Editing a helical minibinder against a bacterial RidA family protein

The starting design was an 87-residue helical minibinder, set with its first and third helices against a bacterial RidA family protein. All structures and outcomes here were computed by structure prediction, and none was tested experimentally.

Target sequence: MTASRQIKYINPDTMPPPFGYTNVVEVRNGRMIYISGQVALNRDGQIVGIGDLAAQTKQVFENIKAALEAAEASFDDVVKFTFFLTDISQIQVVRDIRDTYINTANPPASSAVEVRRLVNEHFLIEIEAIAAGKL

Starting binder sequence: SVMAKLFRLYREIVKGVREVQENDTPPEDIRKLIRATKKLLRLARKRLREVKKRGAGSPQAKVQIDQLEDMIRMLKYFIEQLEKALQ

This is the structural model for those sequences.
């Protein structure tokens, strides 16, 4: 009965081309899904990959996957990521793992920043996500 | 400029990859896109070497290096995706 969800991926030629993200992601008729920032904790509340950004990043994406599944969505429905790292010089490690989860031809919008510290000193990365589910 | 040309070619590659992922693209058109993507990869690597030789210290040169490294990473990934689509 409702109109179907539409997601548009827009990279105007009046902006520099993005690499691995989309400049503008527009949603119409979508169910808004906000996923709290995920850190490298497994299901049992244990820190995964102390001192190991790649292991932490994978655990974070697996947590986001679980959150998406709980909302009856997938990574194809993610419209925005925000990445918080304690060492932005390592961003390429994160990008490489991200690209195993997303559609790189139609990637989400993205922000990535360095922070002095996350809520626990052993967390090297936190990722929050916004998705647009089907109604 | 050289970068503007590379950016224009890159946008066309991204459009093509999206088309392959969203439609039934004939295998010969996929092969053509792989060839164009590999050509752009060679051009980007050449430009990266040129920028690094001329002095990577200026802020503009650092930005171009970052952009070229990002472009090269994406082009390598697109080649992998396109080759899988032929399998």

The binder's Phe7 and Arg11 lay against the target's Pro17, while its Tyr10, Gln67, Asp70, Met71 and Met74 gathered around Phe19 in the same target loop. Binder Arg73 faced a charged target helix running from Gln92 to Asp99. Binder Arg18, Glu22 and Tyr77 reached a second target loop, around Thr104 and Asn106. Each mutant was made from the running best and compared with it.

The first mutant was D70I. The binder's Asp70 had rested against target Phe19 and formed a salt bridge with Arg95. The edit was predicted to be harmful, and the mutant could not be placed reliably on the target. A purely nonpolar side chain may have been a poor match for a position so close to the charged helix.

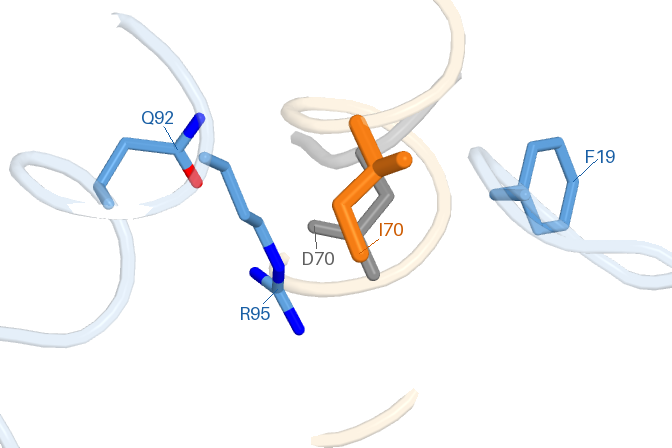
D70I near target Phe19, Gln92 and Arg95, with the old side chain in gray, the new one in orange and target residues in blue. In every panel, a dashed line is a polar contact in that particular model; the description keeps to bonds found in a majority of the models.

M71W enlarged a binder residue that had touched target Phe19. Predicted affinity decreased, and no dependable binding arrangement emerged. The rigid indole was probably too large for a space that flexible methionine could fill.

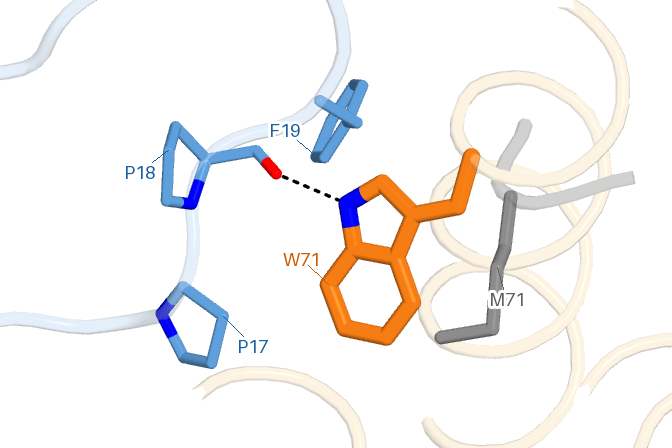
M71W beside target Pro17, Pro18 and Phe19.

Y10I replaced another of the binder's contacts with target Phe19, this one on the first helix. The predicted effect was negative, with the binder's position left uncertain. Isoleucine is shorter and branches close to the backbone, so it likely could not reproduce the broad surface of the tyrosine ring. The starting design remained the running best.

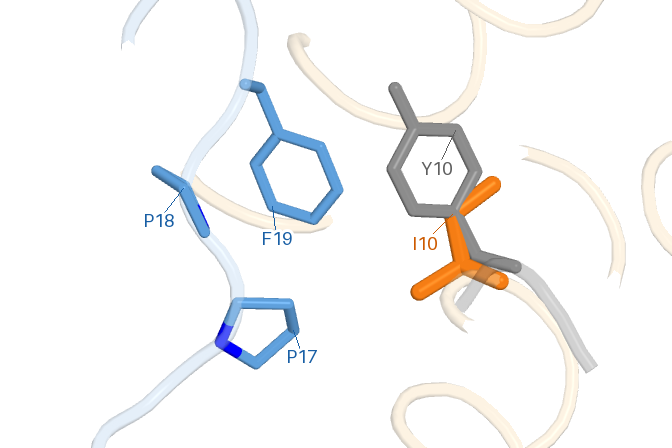
Y10I with target Pro17, Pro18 and Phe19.

Next came Y77K. Binder Tyr77 had hydrogen-bonded to the backbone of target Asp99 and leaned on Thr104. This edit was predicted to be helpful, and the mutant became the running best. Lys77 formed salt bridges with target Asp96 and Asp99, and binder Gln81 gained a hydrogen bond to Thr104, although Arg73 no longer lay against Arg95. A flexible, positive side chain plausibly suited the acidic part of the target helix.

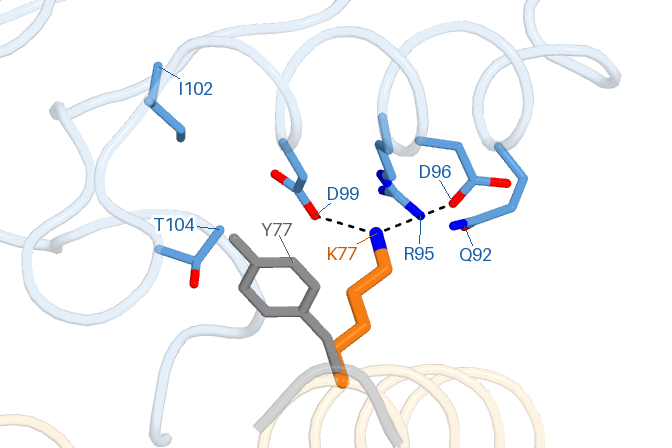
Y77K among target residues including Asp96, Asp99 and Thr104.

Q21F, K77H and Q81K were made together. In the running best, binder Gln21 hydrogen-bonded to target Asn103, Lys77 paired with Asp96 and Asp99, and Gln81 hydrogen-bonded to Thr104. The combination was predicted to be harmless but no improvement, and was not kept. Phe21 made no lasting contact and Lys81 only grazed the target, while His77 hydrogen-bonded to Thr104. Elsewhere, binder Arg73 gained a salt bridge with Asp96, Phe78 met Thr104 and Phe7 reached Phe19. Gains and losses may have roughly cancelled.

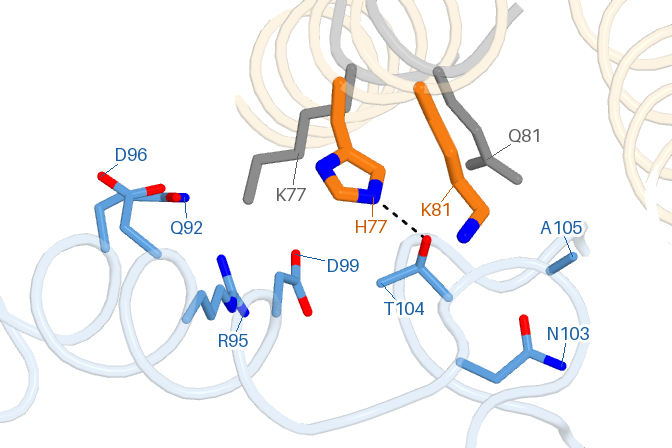
K77H and Q81K near target Asp96, Asp99, Asn103 and Thr104.

M74Y changed a binder residue that had lain over target Phe19 and Gly20. Predicted affinity increased, and the edit was carried forward. Tyr74 kept those contacts, extended to Asp99 and Thr104, and hydrogen-bonded to Arg98 and Asp99. Binder Lys77 also settled against Asp99. Tyrosine seemed to fit because its ring could cover the nonpolar loop surface while its hydroxyl reached the polar helix.

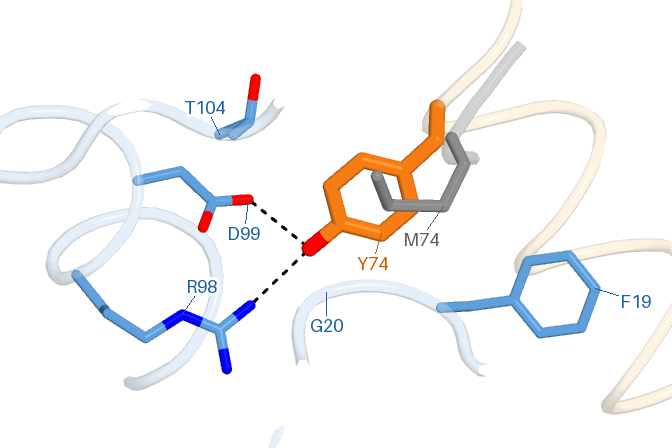
M74Y with target Phe19, Gly20, Arg98, Asp99 and Thr104.

In F7L, the binder lost the ring that had rested on target Pro17. The predicted effect was negative. Leu7 still touched Pro17 and even reached Phe19, while binder Arg18 stopped nestling against Ala105. The local contacts did not explain the decline, though aromatic rings often stack well on proline and leucine may have been a poorer partner.

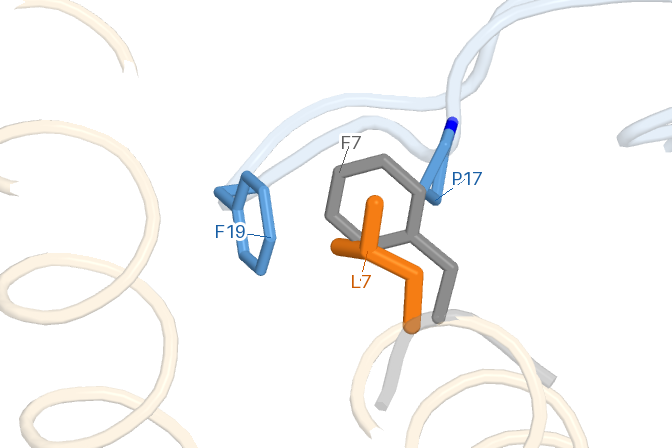
F7L beside target Pro17 and Phe19.

R11E reversed a charge on the binder's first helix. Arg11 had formed a salt bridge with target Asp13, hydrogen-bonded to the Met15 backbone and lain along Pro17. The reversal was predicted to be harmful. Glu11 only brushed target Asn11 and Pro18, and a new contact between binder Phe7 and Phe19 did not compensate. Glutamate cannot donate a hydrogen bond to a backbone carbonyl and was probably repelled by Asp13.

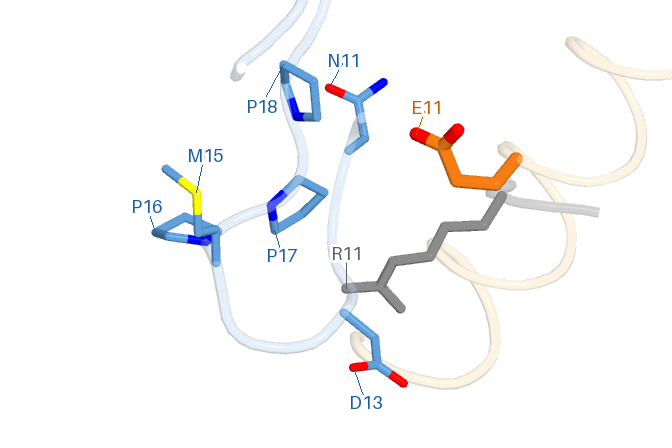
R11E against the target loop, including Asn11, Asp13, Met15, Pro17 and Pro18.

R18N shortened a binder side chain that had lain against target Ala105 and Asn106, hydrogen-bonding to the backbone of the former and to the latter. Predicted affinity fell. Asn18 kept only the bond to Asn106. Binder Gln81 also lost its bond to Thr104, and Lys77 traded its packing against Asp99 for a salt bridge with Asp96. Asparagine was likely too short to engage both loop residues.

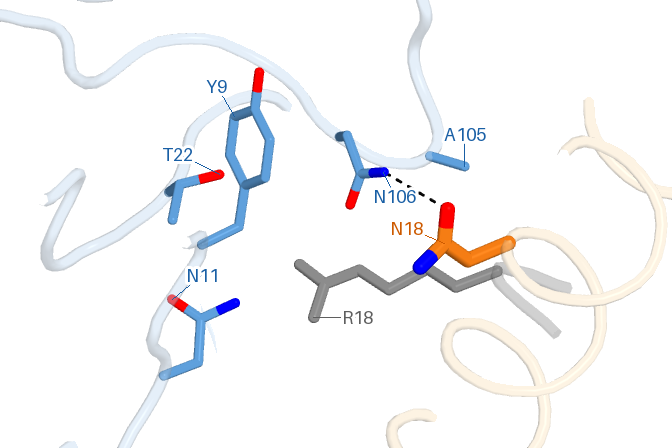
R18N near target residues including Ala105 and Asn106.

Q21G removed the binder side chain that had hydrogen-bonded to target Asn103. This was predicted to be harmful. Gly21 had no persistent target contact, and binder Arg18 packed less against Ala105. The earlier mutant containing Q21F had lost the same bond at no net cost, so glycine's tendency to loosen a helix may have mattered as well.

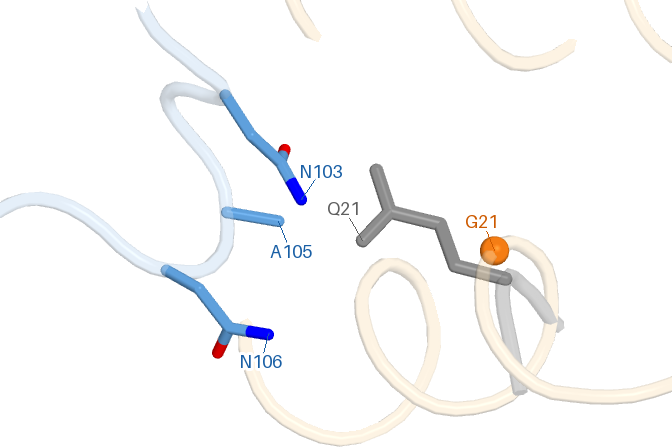
Q21G with target Asn103, Ala105 and Asn106.

M71W was then made on the design carrying Y77K and M74Y, where binder Met71 still touched target Phe19. The predicted effect was strongly negative, and again the complex had no trustworthy arrangement. The changes nearby had apparently made no room for tryptophan.

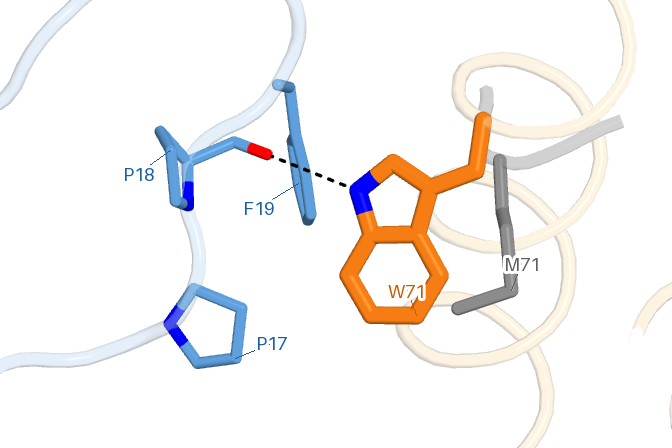
M71W in this background, with target Pro17, Pro18 and Phe19.

Q67S, R73K and F78Q altered the binder's third helix together. Gln67 had only skimmed target Phe19, and Phe78 had rested on Ala105. Arg73 had lain along Gln92 and Arg95, bonded to the Arg95 backbone and formed salt bridges with Asp96 and Asp99, despite the like charge of Arg98 nearby. Predicted affinity decreased sharply, and the binder could not be positioned with confidence. Lysine may have been unable to sustain arginine's network, or the loss of Phe78 may have weakened packing, but the edits could not be separated.

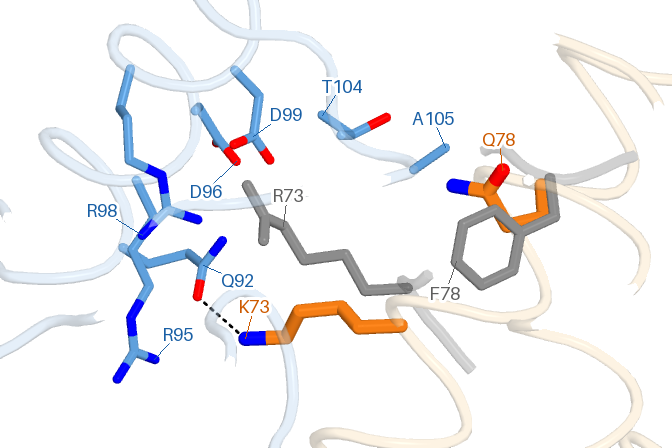
R73K and F78Q near target Gln92, Arg95, Asp96, Asp99 and Ala105.

V14H and Q81L both faced the second target loop. Binder Val14 had made slight contact with Ala105, and Gln81 had hydrogen-bonded to Thr104. The pair was predicted to be helpful, and both edits entered the running best. His14 hydrogen-bonded to the Ala105 backbone, Leu81 lightly touched Thr104 and Ala105, and binder Lys77 came to rest on Thr104. The new backbone bond was a plausible source of the gain, although neither edit was tried alone.

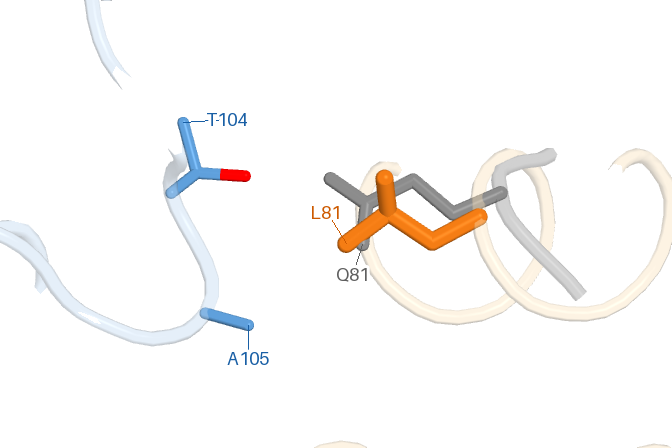
Q81L beside target Thr104 and Ala105.

R11N was paired with M71V. Binder Arg11 had engaged target Asp13, the Met15 backbone and Pro17, while Met71 had touched Phe19. Together the edits were predicted to be very harmful. Val71 still met Phe19, but the binder's Asn11 scarcely reached Pro17 and its Tyr10 lost contact with that proline. As with R11E, losing the long, positive side chain was a likely cause, though valine may have contributed.

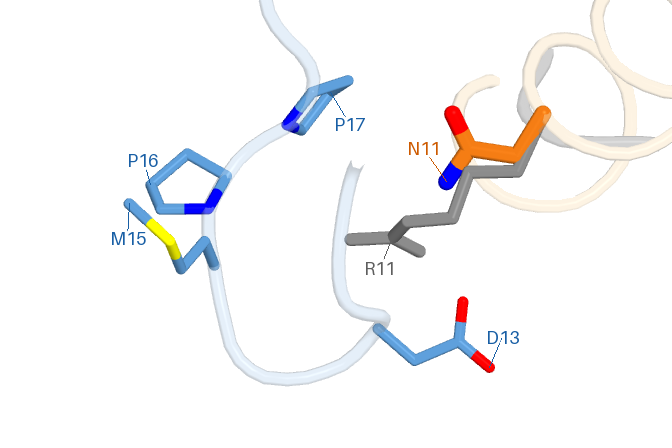
R11N with target Asp13, Met15, Pro16 and Pro17.

Another mutant combined R18Q, E22A and D70Q. Binder Arg18 had hydrogen-bonded to target Asn106 and the Ala105 backbone, Glu22 had hardly touched Asn106, and Asp70 had contacted Phe19 and paired with Arg95. Predicted affinity rose, and all three edits were kept. Gln18 preserved both hydrogen bonds, which asparagine had not, and Ala22 stayed clear of the target. Gln70 remained against Phe19 and exchanged the salt bridge for a hydrogen bond to Gln92. No edit could be credited individually, but the result suggested that position 70 needed polarity more than charge.

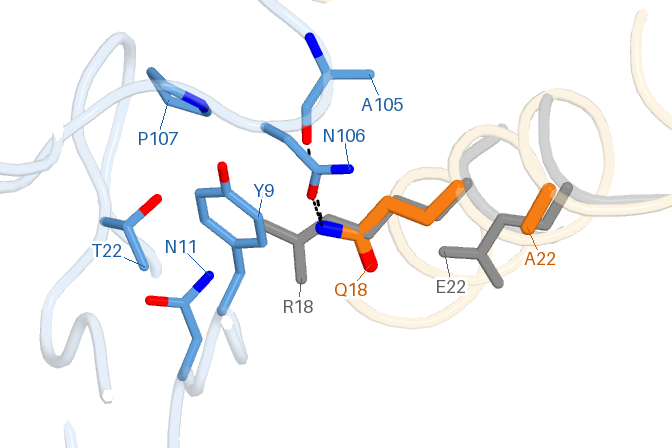
R18Q and E22A near target residues including Ala105, Asn106 and Pro107.

K39R and K46A on the binder's second helix were combined with V63L on its third. None of the original residues had made sustained contact with the target. The predicted effect was neutral, and the running best stayed as it was. The replacements also remained out of contact, which probably explained why they mattered so little.

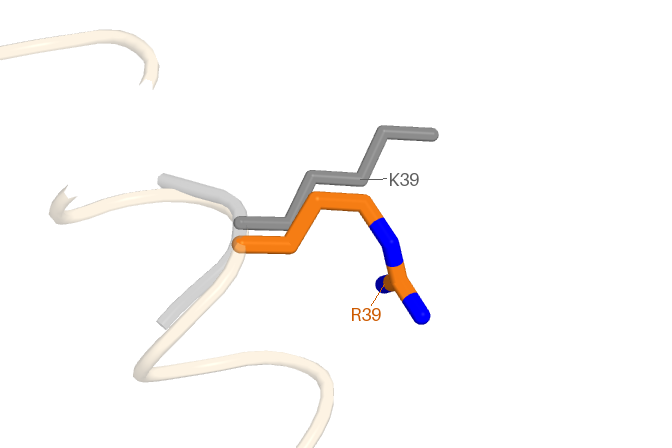
K39R, with no target residue close enough to be drawn.

F7Y was made with Q18H. Binder Phe7 had rested on target Pro17, and Gln18 had hydrogen-bonded to Asn106 and the Ala105 backbone. Predicted affinity dropped steeply. Tyr7 still met Pro17, and binder Gln67 gained contact with Phe19. His18 held Asn106 but, like asparagine before it, missed the Ala105 backbone. That loss may have contributed, as may the added hydroxyl on Tyr7, but the contacts did not fully explain so large a drop.

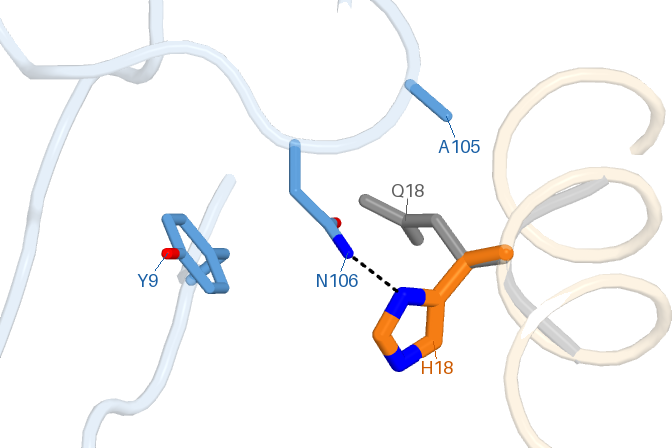
Q18H with target Tyr9, Ala105 and Asn106.

The best design overall carried V14H, R18Q, E22A, D70Q, M74Y, Y77K and Q81L. It was predicted to bind far better than the starting design, and its interface was modelled with confidence.

Final binder sequence: SVMAKLFRLYREIHKGVQEVQANDTPPEDIRKLIRATKKLLRLARKRLREVKKRGAGSPQAKVQIDQLEQMIRYLKKFIELLEKALQ

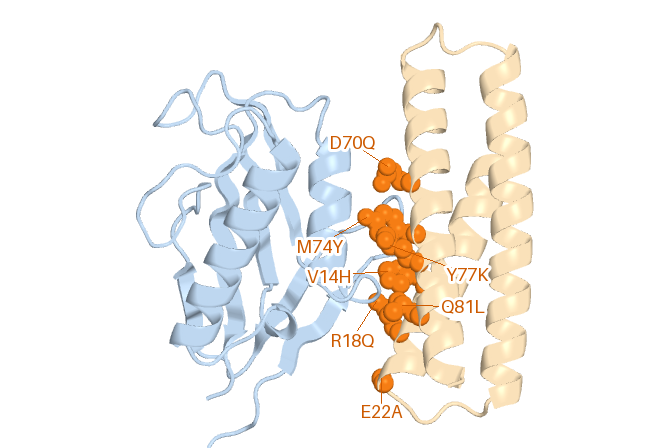
The whole final complex, with the target in pale blue, the binder in pale orange and the side chains that differ from the start as orange spheres.

Against the target's Pro17 and Phe19, the predictions favored a close-fitting nonpolar surface made by binder Phe7, Tyr10 and Met71, with Arg11 reaching Asp13 and the Met15 backbone. They disfavored aliphatic replacements for those rings, tryptophan at 71, and an acidic or short side chain at 11.

Toward the charged target helix, they favored tyrosine at binder position 74, spanning from Phe19 to Arg98 and Asp99, and a polar residue such as glutamine at 70 over isoleucine. Long, positive side chains suited the acidic patch: in the final model Arg73 paired with Asp96, while Lys77 lay against Asp99 and Thr104 without its earlier salt bridges.

At the second target loop, the favored design offered hydrogen bonds from binder His14 and Gln18 to the Ala105 backbone, from Gln18 to Asn106, and from Gln21 to Asn103, although the value of positions 14 and 18 in their final form was seen only in combined edits. The predictions argued for avoiding glycine at 21 and side chains at 18 that cannot reach both Ala105 and Asn106.